Side-chain swaps in a minibinder against a family 8 glycosyl hydrolase

A tryptophan near the target's C terminus, the first of an adjacent pair, was the most distinctive residue of this site, lying in a loop beside a stretch of helical surface. The target was a family 8 glycosyl hydrolase from an unclassified Paenibacillus, possibly a single domain of it, and the binder had 63 residues. All structures and outcomes were computed, with binding predicted from a model's score for the interface and never measured.

Target sequence: MINSIYNNYSSSTGLLPDFVVLSGGAYKPAPADFLEGANDGNYEYNSCRTPWRITTDYLISGDNRALNQLNQMNAWIKSKVNGNPGSIKDGYKLSGSVVGSYNSGAFYAPFGVSAMTSSANQSWLNSIWSKTAGSSNEGYYEDSIKLFSMIVMSGNWWTY

Starting binder: MRRFIARPEFAAYNNPELREYAVRFLKEAKREYPDSEVRAFARDIANLIYENDEDREAFLALV

The two are predicted to dock like this:
């Protein structure tokens, strides 16, 4: 499922949509207004943790397909915002077009986790860490994503 | 088995920014959730961040 979405819909960004459907034997981003609203097929509040989830899964599995997706994601977001995490928005089409207007930590903090895959991303990771650590309260959902992103970025996620 | 690899400058048990953020988060959570639930969550967070009981107790005392 994840590889199919990446290969067919988000190969330039590495992003995953909020919801996926199986239609005609193929996994596709959900249509608008499938379950929650207009952004059900876009990268939004249900999928904003996926940079965190893909990275932590990669560190356990060592799957090079996950690493390739994360490298593309890191390259895309850094370029999209010209290295400034303050310009990360709370929604994107899988093609990379902006659909959100707010700079939420629920979106920028998980990209700090995906930045951990390469030492080449250290300054980018540091900028996300500083923004996250110094950020104002948003709400329980967003602030918990910030906290768990910081926990992973600081190396406090166990593997067995 | 080993801990997930971290950047050295962010090592959790010596990272005051992580501790300060976690304490602030937990204090804010007390405004929305019962103390017993927040204390249980605080204990889980302390177990993720710290490797010994002394540091966990010091963290929990701040919440």
């Amino acid at each position: 499922m994840i590889n199919s979405i990446y290969n067919n819909y988000s190969s330039s960004t590495g992003l995953l949509p909020d919801f996926v459907v199986l239609s005609g034997g193929a996994y596709k981003p959900a249509p608008a207004d499938f379950l929650e609203g207009a952004n059900d097929g876009n990268y939004e509040y249900n999928s904003c943790r996926t940079p965190w989830r893909i990275t932590t899964d990669y560190l356990i599995s060592g799957d090079n397909r996950a690493l390739n997706q994360l490298n593309q994601m890191n390259a895309w977001i850094k370029s999209k915002v010209n290295g400034n995490p303050g310009s990360i928005k709370d929604g994107y089409k899988l093609s990379g077009s902006v659909v959100g207007s707010y700079n939420s930590g629920a979106f920028y903090a998980p990209f700090g986790v995906s930045a951990m895959t390469s030492s080449a991303n250290q300054s980018w990771l540091n900028s996300i860490w500083s923004k996250t650590a110094g950020s104002s309260n948003e709400g329980y959902y967003e602030d918990s994503i910030k906290l768990f992103s910081m926990i992973v970025m600081s190396g406090n996620w166990w593997t067995y | 088995m080993r801990r997930f690899i971290a950047r050295p400058e962010f090592a959790a048990y010596n990272n005051p920014e992580l501790r300060e953020y976690a304490v602030r988060f937990l204090k804010e959570a007390k405004r929305e959730y019962p103390d017993s639930e927040v204390r249980a969550f605080a204990r889980d967070i302390a177990n993720l961040i710290y490797e010994n009981d002394e540091d966990r107790e010091a963290f929990l005392a701040l919440v």

That tryptophan was Trp157. The binder's N-terminal loop ran alongside it, while binder helices 1 and 2 covered the target from Trp129 to Ile151. Below, residues numbered 51 or lower belong to the binder, and all higher ones to the target. Each trial was built on the running best and compared with it.

Trial 1 swapped Met1 to Gln and Leu48 to Ile. Met1 had rested on the target's Thr159 and Tyr160, and Leu48, in helix 2, on Ile151. The pair was predicted to be tolerated, leaving the running best unchanged. Gln1 only grazed its neighbours, while Ile48 kept Ile151 and added a backbone hydrogen bond to Trp158. Small losses and gains may have cancelled.

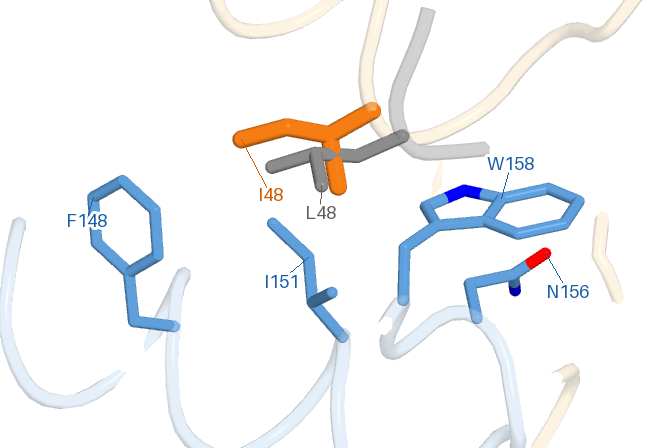
Leu48 to Ile near the target's Phe148, Ile151, Asn156 and Trp158, with the old side chain gray, the new one orange and target residues blue. Here and below, any dashes link polar atoms that lie close in one sampled model; some don't hold up in repeat predictions, and the text doesn't count them.

Trial 2 combined Phe10 to Ile, Leu18 to Gln and Glu28 to Gln. Phe10 had lain against the target's Leu125, Asn126, Trp129 and Ser154, Leu18 against Trp129 and Met150, and Glu28 just within reach of Asn137. The variant was inferior by the score and was dropped. Ile10 moved toward Met116, and Gln18 hydrogen-bonded to Ser154. Placing a polar amide beside Trp129 and Ile151 was a plausible cost, though not an isolated one.

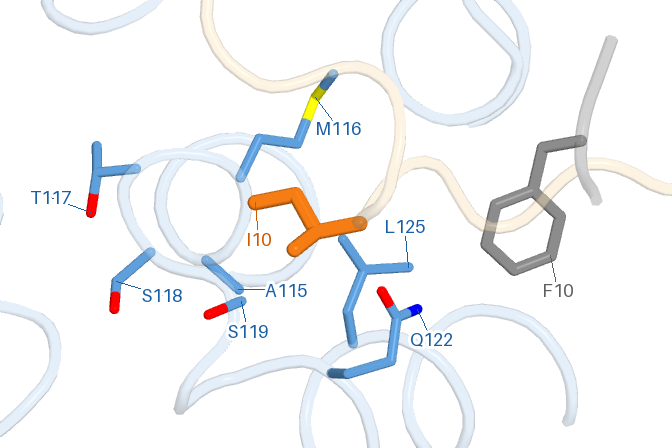
Phe10 to Ile near the target's Met116, Gln122 and Leu125, with the old binder laid onto the new pose.

Trial 3 changed only Ala6 to Pro, at a loop position touching the target's Gly155. The prediction was essentially neutral, and the running best stood. Pro6 merely brushed Ser154 and Gly155, so the loop seemed to accept a stiffer backbone without profiting from it.

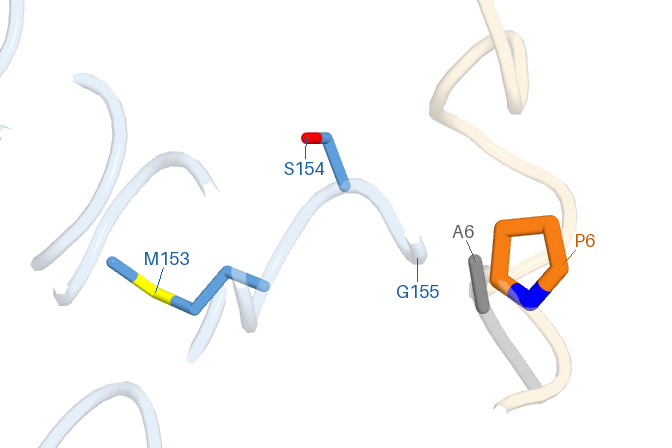
Ala6 to Pro beside the target's Met153, Ser154 and Gly155.

Trial 4 made the swaps Met1 to Gln, Arg2 to His and Arg7 to Glu. Met1 had covered the target's Thr159 and Tyr160, Arg2 had a backbone hydrogen bond to Thr159, and Arg7 a hydrogen bond to Gln122. These were predicted to be tolerated, and none was kept. His2 reached Leu59, and Glu7 held Gln122 through a backbone bond, suggesting that neither positive charge was essential.

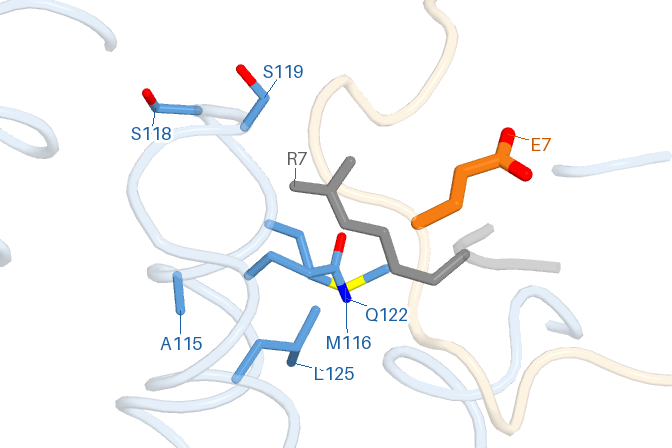
Arg7 to Glu near the target's Met116, Ser119 and Gln122.

Trial 5 brought together Ala6 to Pro, Glu17 to Gln and Ile45 to Val. Ala6 had touched the target's Gly155, Glu17 had hydrogen-bonded to Trp129 and leaned on it and Ala133, and Ile45 had met Leu147. The combination was predicted to be advantageous and became the running best. Gln17 kept the Trp129 bond without a charge, while Pro6 and Val45 made little or no contact. The benefit may have come from a resettled loop, since Pro8 now reached Met116 and Gly155, and Phe10 reached Thr117. Pro6 alone had been neutral, so no single swap earned the credit.

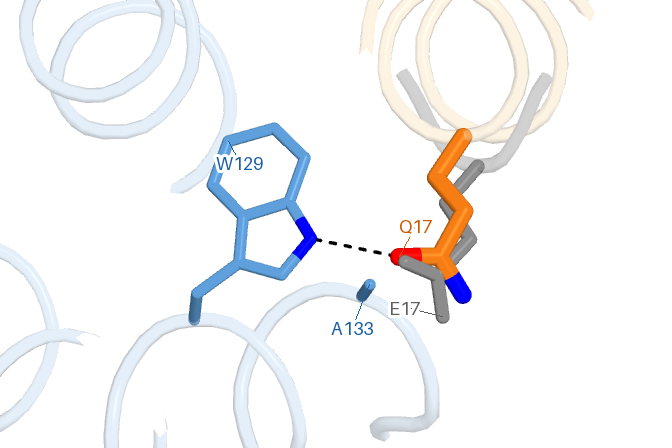
Glu17 to Gln beside the target's Trp129 and Ala133.

Trial 6 tested Phe4 to Asp, Phe25 to His and Tyr33 to Phe. Phe4 by then only skimmed the target's Trp157 and Trp158, Phe25 sat against Tyr140, Asp143, Ser144 and Leu147, and Tyr33 touched Tyr140. The set was predicted to be severely damaging and was discarded. The pose shifted, Asp4 found no stable partner, and His25 gained a hydrogen bond to Ser144 but lost Leu147. Polar groups probably suited these greasy surroundings poorly.

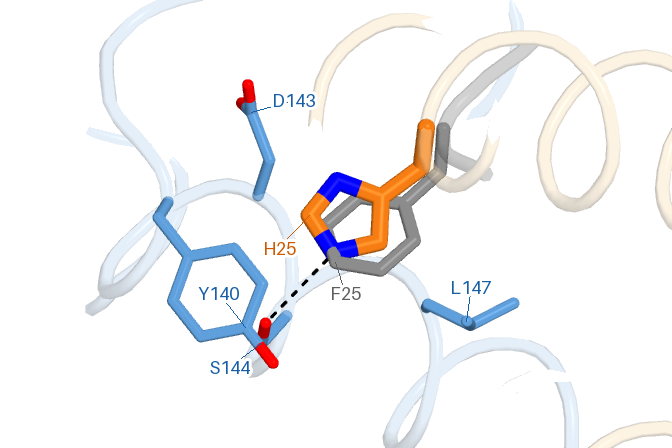
Phe25 to His among the target's Tyr140, Asp143, Ser144 and Leu147.

Trial 7 swapped Phe10 to Trp, where the phenyl ring now lay along the target's Met116 to Ser119. By the score this was inferior, and Phe stayed. The indole settled instead by Gln122, Leu125, Met153 and Ser154, while Pro8 lost its contacts and Ala11 its backbone bond to Gln122. The larger ring apparently displaced the surrounding loop.

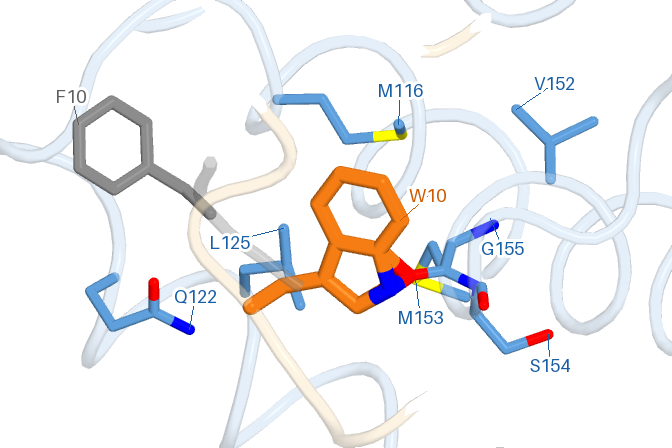
Phe10 to Trp near the target's Gln122, Leu125, Met153 and Ser154, with the old binder laid onto the new pose.

Trial 8 joined Met1 to Phe, Phe4 to Val and Gln17 to Tyr. Met1 had rested on the target's Trp158, Phe4 loosely by both tail tryptophans, and Gln17 on Trp129, with a hydrogen bond. The result was far inferior by the score and was not kept. Val4 actually gained packing, from Ile60 and Trp157 to Thr159, and Phe1 kept Trp158. Tyr17 lost the Trp129 bond, which made it a suspect.

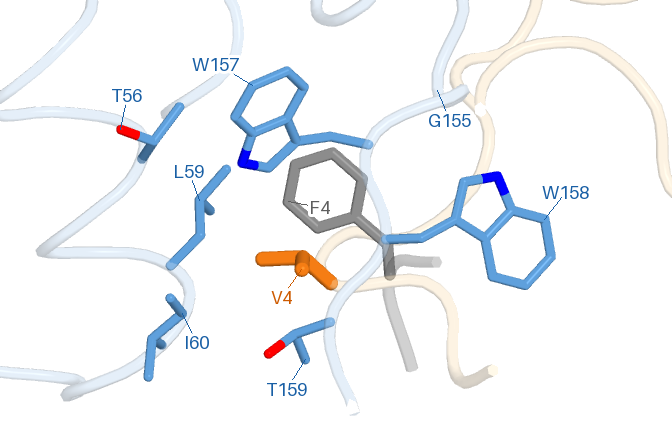
Phe4 to Val near the target's Ile60, Trp157, Trp158 and Thr159.

Trial 9 enlarged two helix 1 residues, Gln17 to Trp and Tyr21 to Trp. Gln17 had bonded to the target's Trp129, while Tyr21 had lain across Lys146, Leu147 and Met150 and hydrogen-bonded to the Asp143 backbone. The predicted damage was large, and both were rejected. The model could not place the binder reliably. Two indoles a helical turn apart may have been too bulky, and both replaced hydrogen-bonding partners.

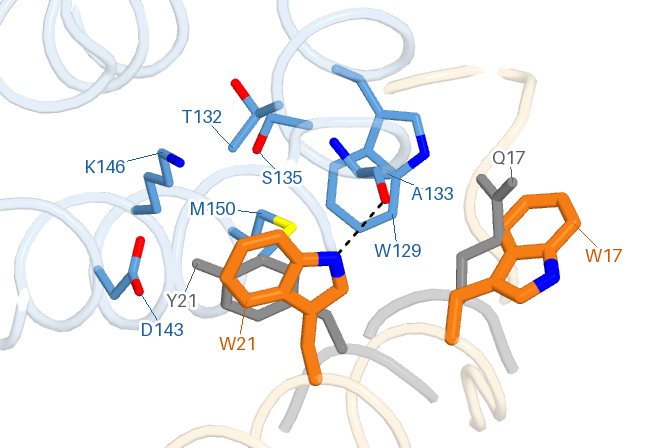
Tyr21 to Trp and Gln17 to Trp, with the target's Trp129, Asp143, Lys146 and Met150.

Trial 10 made the single swap Phe4 to Leu, at the position only lightly touching the target's Trp157 and Trp158. It proved superior by the score and became the running best. Leu4 nestled against Trp157 and Thr159 and formed a main-chain hydrogen bond with Trp157, while Leu48 gained Phe148. A smaller, still hydrophobic side chain probably let the two backbones pair.

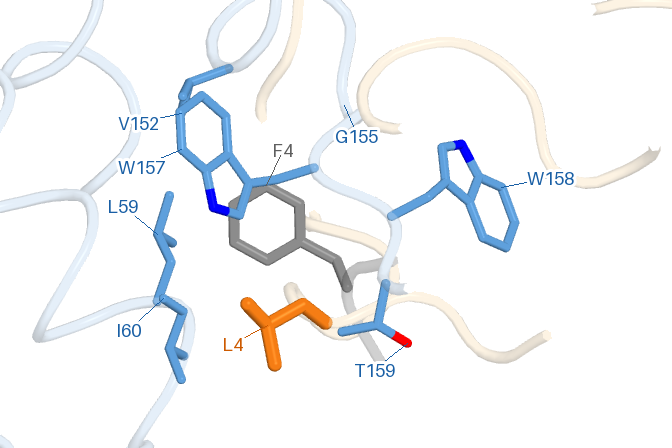
Phe4 to Leu beside the target's Trp157, Trp158 and Thr159.

Trial 11 shortened Ile5 to Val. The isoleucine had filled a hydrophobic patch formed by the target's Leu59, Ile60, Val152 and Trp157. The swap was predicted to be damaging, so Ile remained. Val5 touched only Leu59 and Gly155, and loop contacts at Pro8, Phe10 and Ala11 were lost. One carbon fewer seemed enough to underfill the patch.

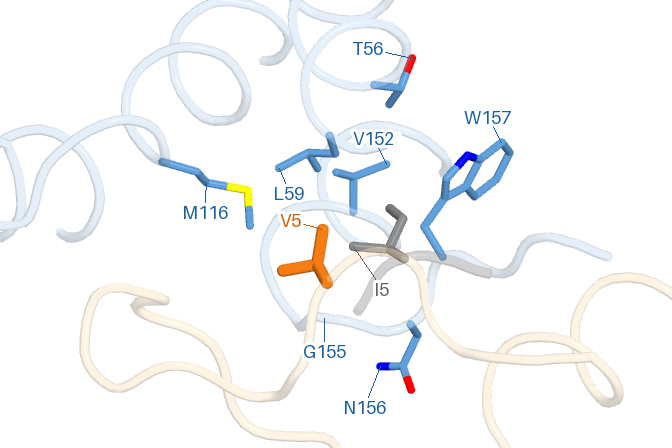
Ile5 to Val near the target's Leu59, Val152, Gly155 and Trp157.

Trial 12 comprised Pro8 to Arg, Ala11 to Leu and Arg24 to Glu. Pro8 had contacted the target's Met116 and Gly155, Ala11 had a backbone bond to Gln122, and Arg24 had bonded to the Ser135 backbone. The variant fell far below the running best by the score and was dropped. All three positions largely let go. Glutamate cannot donate a hydrogen bond to a backbone carbonyl as arginine can, but the loop swaps may have mattered as much.

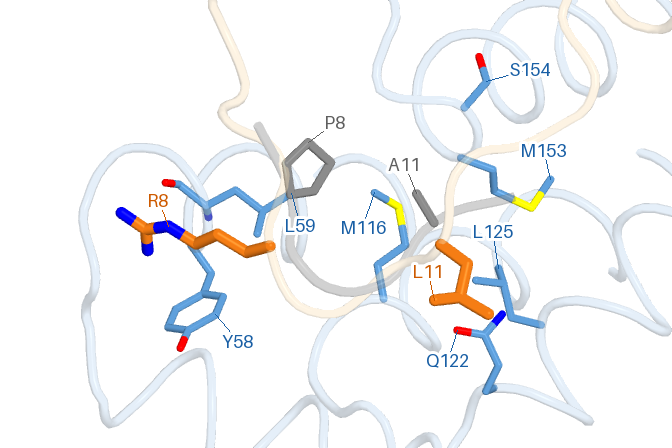
Ala11 to Leu and Pro8 to Arg near the target's Met116, Gln122 and Met153.

Trial 13 paired Ala29 to Leu with Ile49 to Ala. Ala29, in helix 1, had touched the target's Tyr140, and Ile49, in helix 2, had met Ile151 and made a backbone bond to Trp158. The pair was predicted to be advantageous, and both swaps entered the running best. Leu29 and Ala49 kept Tyr140 and Ile151 respectively, Tyr21 gained Ala133, and Tyr33 left Tyr140. Leucine may have covered that ring better, but the contacts did not clearly explain the gain.

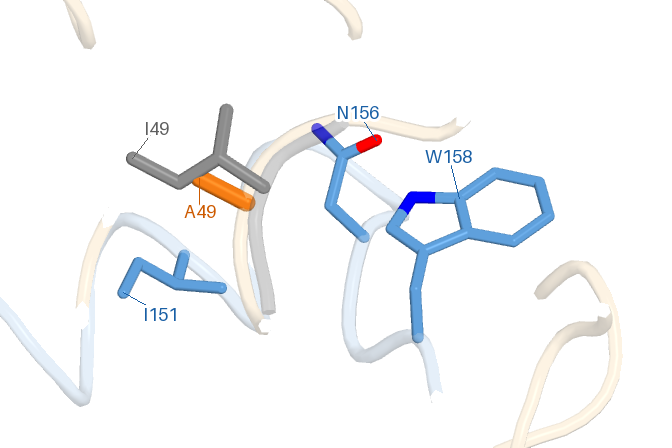
Ile49 to Ala near the target's Ile151, Asn156 and Trp158.

Trial 14 introduced Arg2 to Met, Leu18 to Pro and Phe25 to Tyr. Arg2 had paired its backbone with the target's Thr159, Leu18 had lain on Met150 and Ile151, and Phe25 between Tyr140 and Leu147. These were predicted to be heavily damaging and were set aside. No dependable pose emerged. Proline, which lacks the backbone NH used in helical hydrogen bonding, was the likeliest cause, though the others were not cleared.

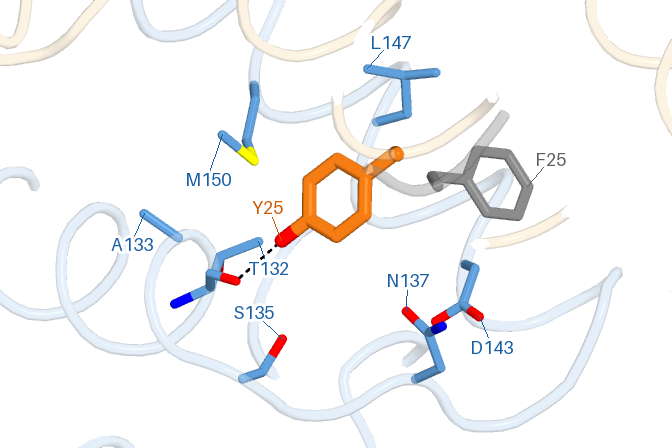
Phe25 to Tyr near the target's Asn137, Asp143, Leu147 and Met150.

Trial 15 swapped Met1 to Phe and Ala12 to Gly. Met1 had spanned the target's Trp158 to Tyr160, and Ala12 had touched Trp129 while pairing its backbone with Met153. The design was markedly inferior by the score and went no further. Phe1 kept only Thr159, and Gly12 lost both partners. Glycine's flexibility may have loosened the loop, although Phe1 had also been present in the poorly scoring trial 8.

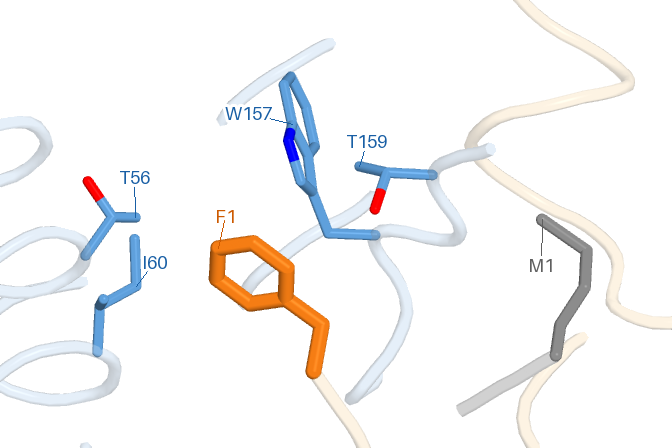
Met1 to Phe near the target's Trp157 and Thr159, with the old binder laid onto the new pose.

Trial 16 tried Ala12 to Trp with Glu28 to Gln. Ala12 had been seated against the target's Trp129 and Met153, and Glu28 against Asn137. The swaps were predicted to be damaging and were not carried forward. Gln28 kept its contact, but Trp12 lost Trp129 and the Met153 backbone bond. Together with the glycine variant, this suggested a spot sized for a methyl group.

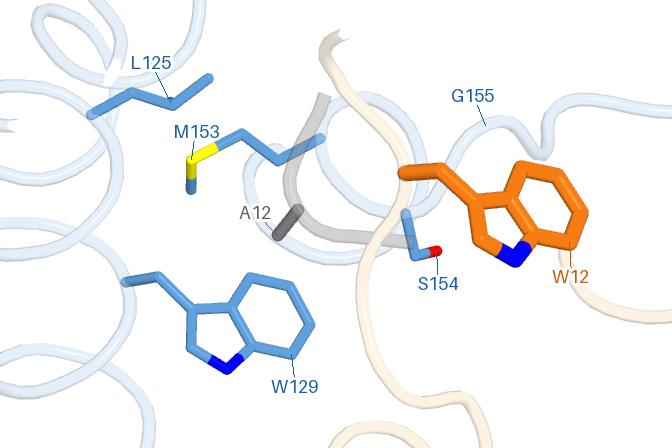
Ala12 to Trp near the target's Trp129, Met153 and Ser154.

Trial 17 combined Asn14 to Met and Leu18 to Gln. Asn14 had leaned on the target's Trp129, and Leu18 on Met150 and Ile151. The score rated the variant far inferior, and the running best stood. The binder had no trustworthy placement. Every variant lacking Leu18 had fared badly, consistent with a need for a helix-friendly hydrophobe there, although it was never swapped alone.

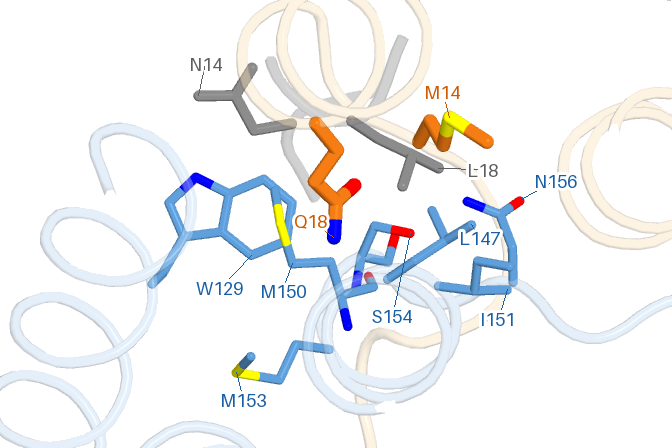
Leu18 to Gln and Asn14 to Met near the target's Trp129, Met150 and Ile151, with the variant laid onto the earlier design's pose.

Trial 18 changed only Tyr13 to Glu, removing a ring that had lain over the target's Gly155. This was predicted to be strongly damaging, and Tyr was retained. Glu13 made no lasting contact, and Leu4, Pro6 and Ala11 each lost one. Glycine leaves backbone exposed for a flat ring to cover, and that cover probably steadied the whole loop.

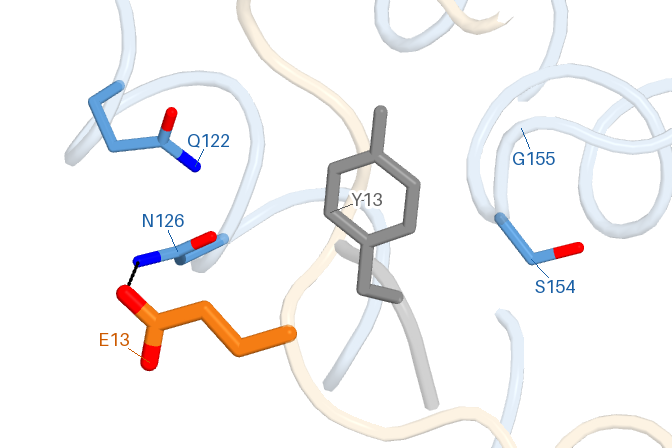
Tyr13 to Glu near the target's Gln122, Ser154 and Gly155.

The best design overall came from trial 13 and carried Phe4 to Leu, Ala6 to Pro, Glu17 to Gln, Ala29 to Leu, Ile45 to Val and Ile49 to Ala. It was far superior to the start by the score, with a confidently predicted interface.

Final binder: MRRLIPRPEFAAYNNPQLREYAVRFLKELKREYPDSEVRAFARDVANLAYENDEDREAFLALV

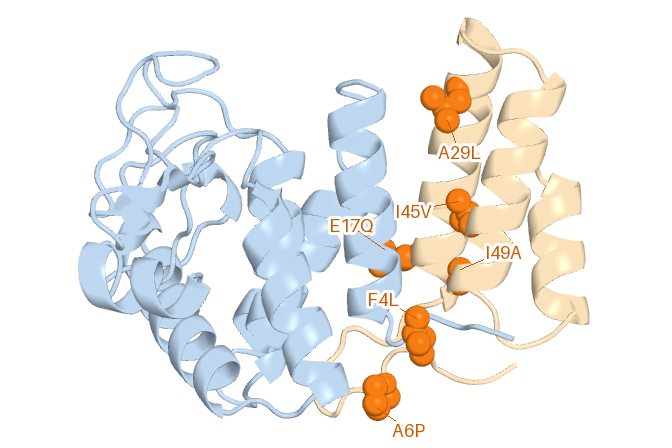
The final complex, with the target pale blue, the binder pale orange and side chains that differ from the start as orange spheres.

The predictions favored a binder loop paired by its backbone with the target's Trp157 and Thr159. Single swaps supported Leu at binder position 4, a full-sized Ile at 5 for the patch around Leu59 and Val152, Phe rather than Trp at 10, and Tyr rather than Glu at 13 over Gly155. Grouped swaps suggested, less firmly, Ala at 12 and a modest hydrogen-bonding residue at 17 for Trp129, Leu at 18 for Met150 and Ile151, Tyr at 21 and Phe at 25 around Leu147, and Arg at 24 for the Ser135 backbone. The choices to avoid were charged or polar groups on the hydrophobic patches, oversized rings at 10, 12, 17 and 21, glycine at 12 and proline within helix 1.